Designing a Minibinder for a DUF2250 Protein

The target was a DUF2250 domain-containing protein from Thermoplasmatales, possibly a single domain of it. Its binding site combined one face of a helix with a nearby histidine-rich loop.

Target sequence: MSEYEKEIDELINDYDMLRVLKHFTIAHVDYAKNITRYTEIPQMRVREYLKRLKDLGLLDYYTNTSIKRTEAKLKKSAEVHKHHTYYQINKKAEAVLKEITPKLYVHHLKSADLQMLCSRKERKENPEACSSLLRMGLIDKCYDLTDLGREVFDTARRMQILHCEDRN

Starting binder, a helical chain of 87 residues: SLLEEFLEIVDSFYSGGIDRDELYHRLEELMFDFLMKLAEKNGKDIESFDDYMEKFEDFLDELYDSDDDQDEPIDKMKEYVKELSKL

The two are predicted to dock like this:
Amino acid sequence: MSEYEKEIDELINDYDMLRVLKHFTIAHVDYAKNITRYTEIPQMRVREYLKRLKDLGLLDYYTNTSIKRTEAKLKKSAEVHKHHTYYQINKKAEAVLKEITPKLYVHHLKSADLQMLCSRKERKENPEACSSLLRMGLIDKCYDLTDLGREVFDTARRMQILHCEDRN
Amino acid sequence: SLLEEFLEIVDSFYSGGIDRDELYHRLEELMFDFLMKLAEKNGKDIESFDDYMEKFEDFLDELYDSDDDQDEPIDKMKEYVKELSKL
């Protein structure tokens, strides 16, 4: 069992919150409005996620005095504006993100949810059965596999846990 | 109340207890926390309040960009806060 079970469970079951946290692996320091620009997640939703991620201990408030020694060499895109509320990624978040792999998703999913990865036709015909897959970001609104969903599907096949039959 | 908390933060700024950067941060957090509570109270998704937050941020940006007349953007925000308190 991971010591970060709670944090992992919340992140894999809310793909947009995971996307916000992953944004910081590139940006290292950022604020809500800029995150909305890059992720297209509504700003009030991003603010809610930032607060929750801070409460989970995965982000810290950032002060301007620390950016030039540790984060500046990794920051690639945006200038820091001193009046915004800035957050920064911490070591706990990096450890948590390292544990979130396609294999983790395979072990977390119920057999019925794993089986739904096999067929877009089955997903379209049973939308109620797909709510977890949507929430986890494994399928999109068109019931197509996302890049993550494809990775999880392929991993489950390689692990010989998932077997797909030709159903049409 | 939202208005009481707003006025306390503004009074701290006028008295010199906080600077313009801290004023911006505290007012931004106050509005976000209020809108979060309002969404919960009304059973609405938080994103339905994006326009309220964006309008308040426009006032905050006006305040931050003001070198000479900070009273006007603060007065505009005060009136907006009064309107929001009725929600």

The binder's second and third helices faced the target's helical stretch from Gln43 to Lys51 and its loop from Lys82 to Thr85. Each step altered the best design so far, called the template, and was judged against it. All structures and binding outcomes here were computed, with no experimental measurement behind them.

The first step put leucine in place of the binder's Met36, which lay against target Glu48. The model indicated impaired binding, and the starting design remained the template. The variant had no reliable bound position; perhaps branched leucine fitted less well than flexible methionine.

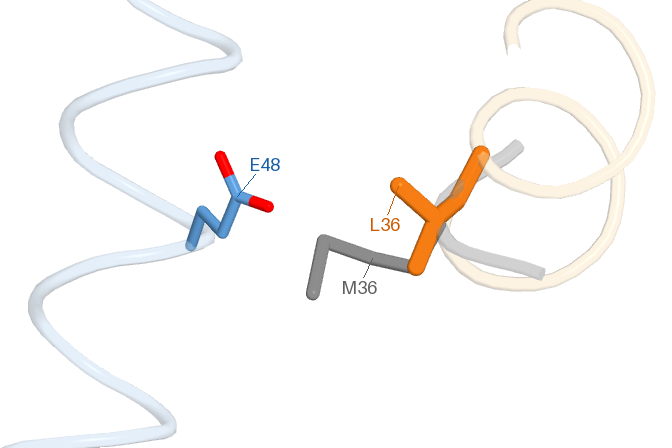
Leucine in place of Met36 near target Glu48, with the old side chain gray, the new one orange and target residues blue. These views use one predicted model apiece and draw its polar contacts as dashes; the text counts only contacts that most of the models share.

The second step put glutamine in place of His25 and tyrosine in place of Glu28. Both original residues hydrogen-bonded to target Thr85, and Glu28 also formed a salt bridge with target Arg47. The pair greatly weakened predicted affinity and left the binding geometry uncertain. Loss of the salt bridge was a plausible cause, although this step could not separate the two replacements.

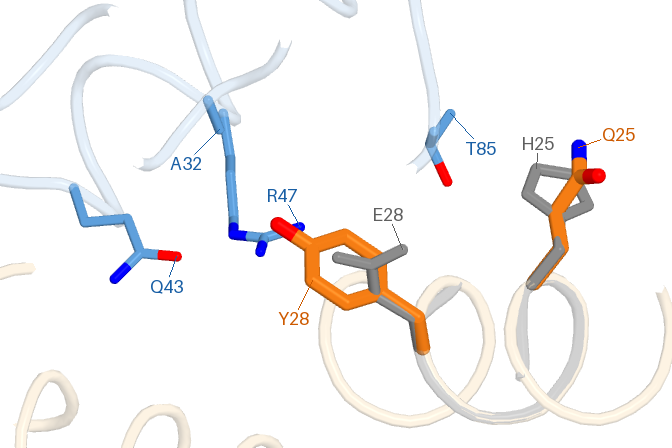
Gln25 and Tyr28 overlaid on the template's pose, near target Gln43, Arg47 and Thr85.

Next came valine in place of the binder's Met53, which rested on target Met44. Carrying valine, the binder was predicted to bind far less well, and no trustworthy complex emerged. Valine is shorter and less suited to helices, so it may have left a gap beside the target's methionine.

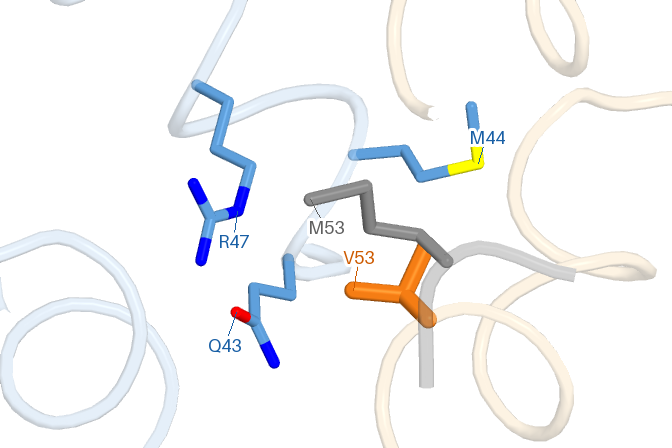
Valine in place of Met53, near target Gln43, Met44 and Arg47.

The fourth step put lysine in place of His25, which packed against and hydrogen-bonded to target Thr85. This variant was predicted to bind about as well, and the template stayed. Lysine only grazed target His83 and Thr85, suggesting that the histidine's hydrogen bond was dispensable.

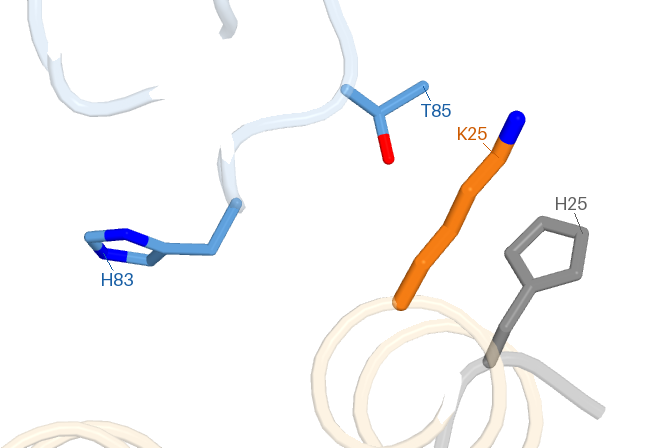
Lysine in place of His25, near target His83 and Thr85.

The fifth step put glutamate in place of Met53, the binder residue lying on target Met44. Following this replacement, the target was expected to be bound far worse, with no dependable pose. Glutamate has more reach than valine but brings a charge to a greasy contact. Together, the two results suggested a need for both length and nonpolar character.

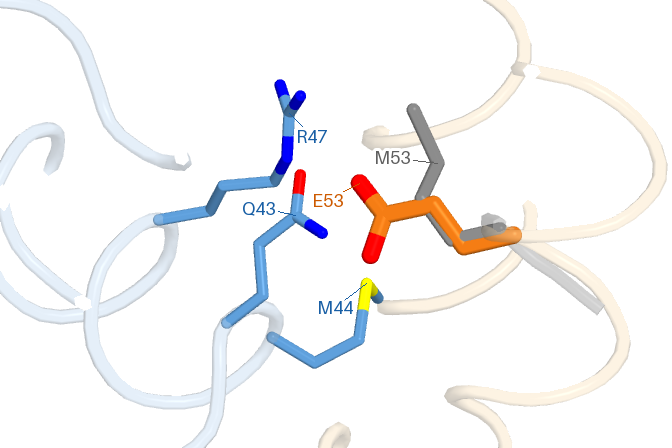
Glutamate in place of Met53, overlaid on the template's pose near target Gln43, Met44 and Arg47.

Lysine was then tried in place of Glu28, the partner of target Arg47 and Thr85. The model indicated severely impaired binding and could not place the binder with confidence. Reversing the charge probably turned attraction to the arginine into repulsion.

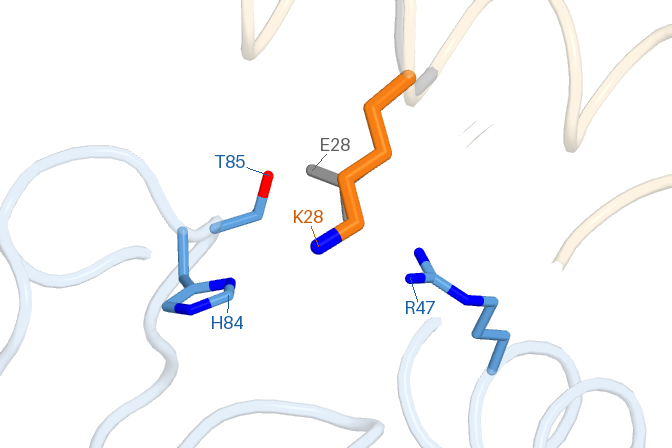
Lysine in place of Glu28, overlaid on the template's pose near target Arg47, His84 and Thr85.

The seventh step put isoleucine in place of Phe32, whose ring touched target Met44, Arg47, Glu48 and Lys51. The replacement weakened predicted affinity, and the arrangement of the complex became doubtful. Even charged side chains offer nonpolar stems for packing, and a broad ring probably covered these better than isoleucine could.

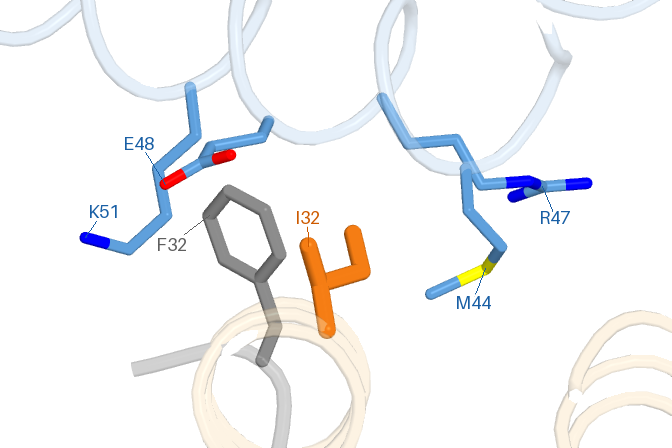
Isoleucine in place of Phe32, among target Met44, Arg47, Glu48 and Lys51.

The eighth step put glycine in place of Leu35, another binder residue against target Met44. With glycine, the binder was much impaired in computed binding and found no convincing position. Removing the side chain presumably uncovered part of the methionine, and glycine may also have loosened the binder's second helix.

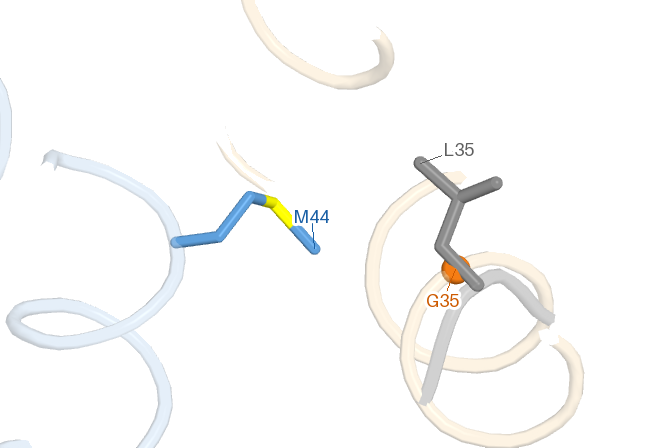
Glycine in place of Leu35, overlaid on the template's pose beside target Met44.

The ninth step put glutamine in place of Glu28, which bridged target Arg47 and Thr85. The variant was predicted to bind far worse, and its pose was unreliable. Glutamine keeps nearly the same shape and can still form hydrogen bonds, so the negative charge appeared to be what mattered. The tyrosine and lysine tried earlier had lacked it too.

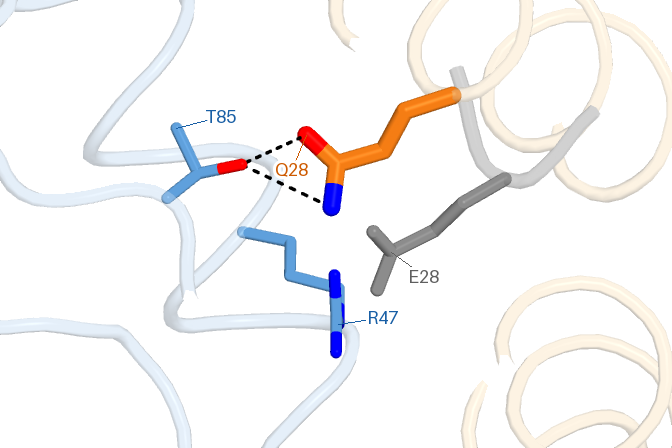
Glutamine in place of Glu28, near target Arg47 and Thr85.

Next, tyrosine went in place of the binder's Glu47, which touched target Pro42 and formed a salt bridge with target Arg45. The target was then expected to be bound far worse, and no clear binding mode emerged. An aromatic ring can pack against proline, but it probably could not make up for the missing charge pair.

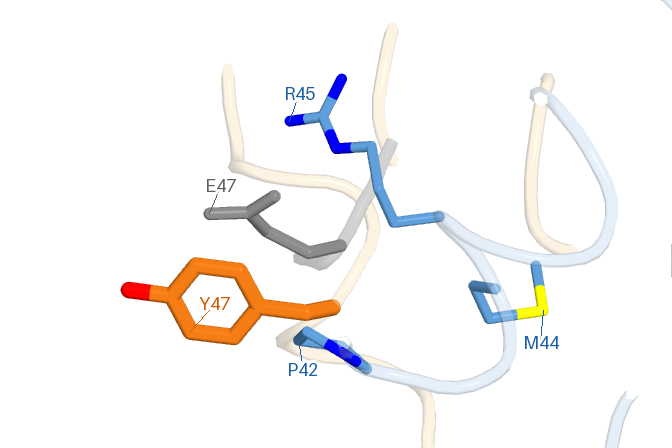
Tyrosine in place of Glu47, near target Pro42, Met44 and Arg45.

The eleventh step put glutamine in place of Ile46 and tryptophan in place of Asp50. Ile46 lay against target Met44 and Arg45, while Asp50 touched Met44 and hydrogen-bonded to its backbone. The model indicated badly impaired binding, without a credible pose. Lost nonpolar packing, a lost backbone bond or crowding by tryptophan could each have contributed, and neither replacement was tested alone.

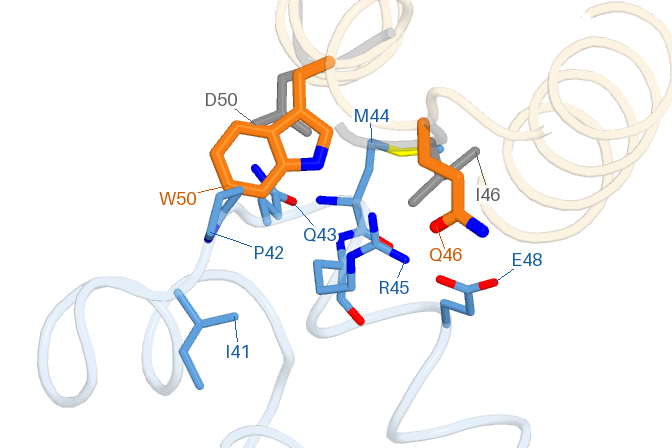
Gln46 and Trp50 overlaid on the template's pose, near target Pro42, Gln43, Met44 and Arg45.

The twelfth step put aspartate in place of the binder's Glu54, which had no lasting contact with the target. This improved predicted affinity, and the variant became the template. Asp54 hydrogen-bonded to target Gln43, although the binder's His25 lost its packing against target Thr85. The shorter side chain probably held the carboxylate at a better distance from the glutamine.

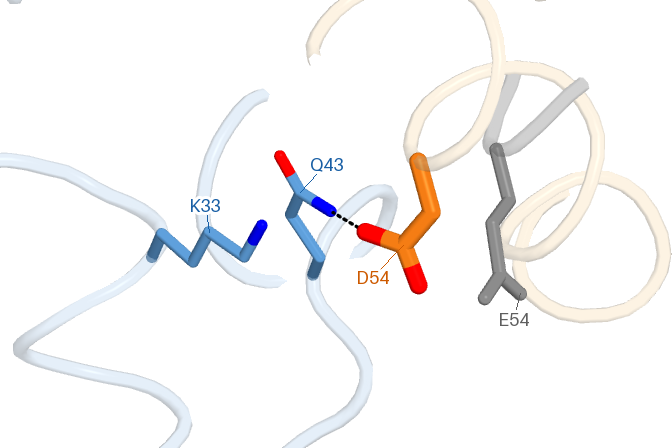
Aspartate in place of Glu54, near target Lys33 and Gln43.

On this template, tyrosine was again put in place of Glu47, the partner of target Pro42 and Arg45. Carrying it, the binder was far weaker in computed binding and could not be placed reliably. The gain from Asp54 apparently did not make that salt bridge expendable.

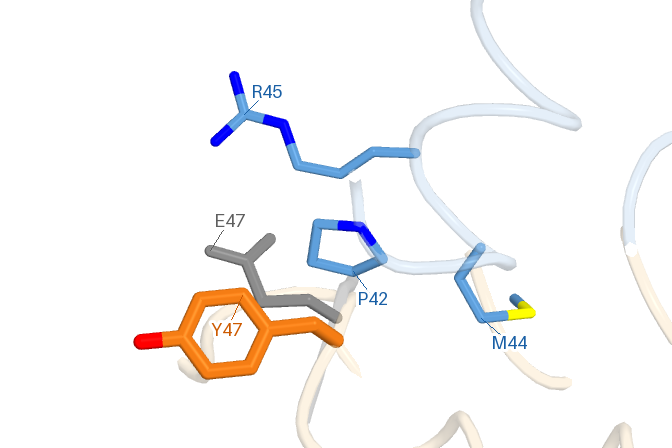
Tyrosine in place of Glu47 on the Asp54 template, near target Pro42, Met44 and Arg45.

The fourteenth step put asparagine in place of Asp54, which hydrogen-bonded to target Gln43. The variant was predicted to bind worse, so aspartate stayed. Asparagine kept the hydrogen bond, which therefore could not explain the difference. With target Lys33 nearby, the position seemed to favor a side chain both short and negatively charged.

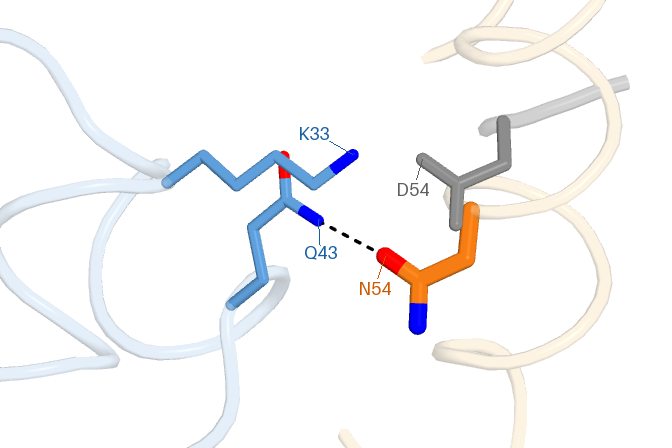
Asparagine in place of Asp54, near target Lys33 and Gln43.

The fifteenth step put leucine in place of Glu29 and histidine in place of Tyr64. Glu29 had no regular target partner, while Tyr64 in this template lay against target His81 and His83. After these replacements the target was expected to be bound better, and both entered the template. Leu29 brushed target Tyr61, and His64 settled against target Lys82. The binder's His25 and Phe32 gained packing against target Thr85 and Lys51, respectively, while its Asp33 lost a salt bridge to Lys51. The interface may have seated more snugly, but neither replacement could be credited alone.

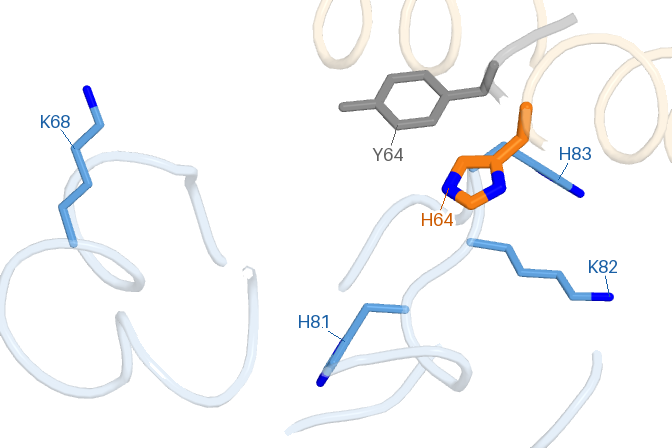
Histidine in place of Tyr64, near target Lys68, His81, Lys82 and His83.

Leucine was then put in place of Glu47, which touched target Pro42 and paired with target Arg45. The model indicated greatly impaired binding, and the template was kept. Leucine packed against both residues, and the binder's Asp45 took up a salt bridge with Arg45. However, the binder's Asp50 lost its contacts with target Pro42 and Gln43, including a backbone hydrogen bond. Glu47 thus seemed to supply a well-placed charge that also held its neighbors in position.

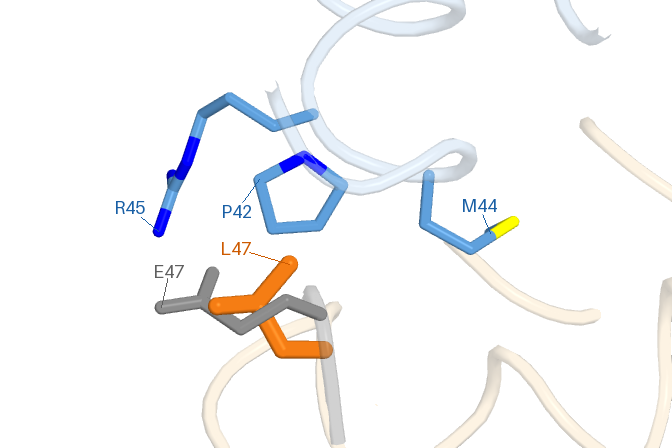
Leucine in place of Glu47, near target Pro42, Met44 and Arg45.

The seventeenth step put methionine in place of Glu57, which formed a salt bridge with target Arg47. The replacement improved predicted affinity and was carried forward. Met57 lay against target His84, and the binder's Glu28 gained packing against target Thr85. Because Glu28 already paired with Arg47, a second acid was perhaps worth less than nonpolar contact with the loop.

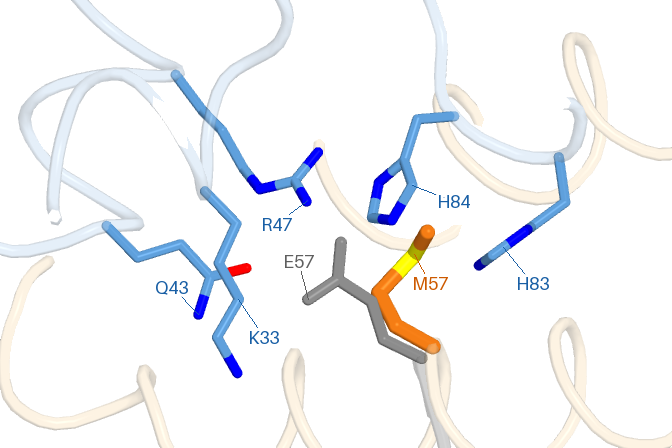
Methionine in place of Glu57, near target Lys33, Gln43, Arg47, His83 and His84.

That variant was the best overall, carrying Leu29, Asp54, Met57 and His64. It was predicted to bind far better than the starting design, with a confidently modelled interface in which Asp54 also formed a salt bridge with target Lys33.

Final binder: SLLEEFLEIVDSFYSGGIDRDELYHRLELLMFDFLMKLAEKNGKDIESFDDYMDKFMDFLDELHDSDDDQDEPIDKMKEYVKELSKL

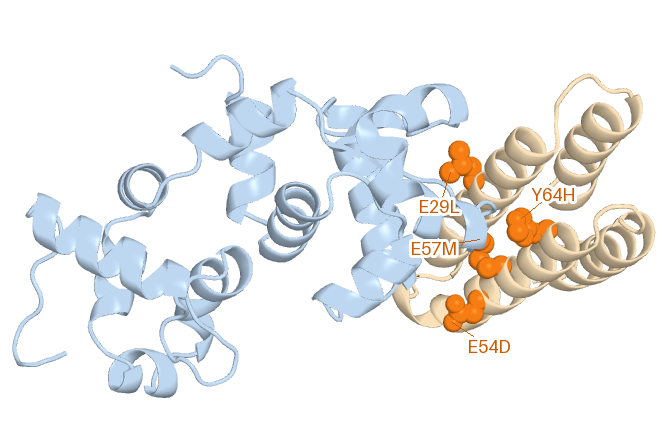
The final complex, with the target pale blue, the binder pale orange and side chains that differ from the start as orange spheres.

The predictions favored a nonpolar enclosure for target Met44, formed by the binder's aromatic Phe32, long Met53, Leu35 and probably Ile46. Around it they favored precisely placed acids: Glu28 for target Arg47 and Thr85, Glu47 for target Arg45, and the short Asp54 for target Gln43 and Lys33. The binder's Asp50 bonded to the target backbone, though its contribution was never isolated. Toward the target's histidine-rich loop, methionine was preferred to glutamate at binder position 57, position 25 tolerated lysine, and His64 was favored together with Leu29. The predictions argued against neutralizing or reversing the acids at binder positions 28, 47 and 54, shrinking or charging the side chains around target Met44, and putting leucine in place of the binder's Met36.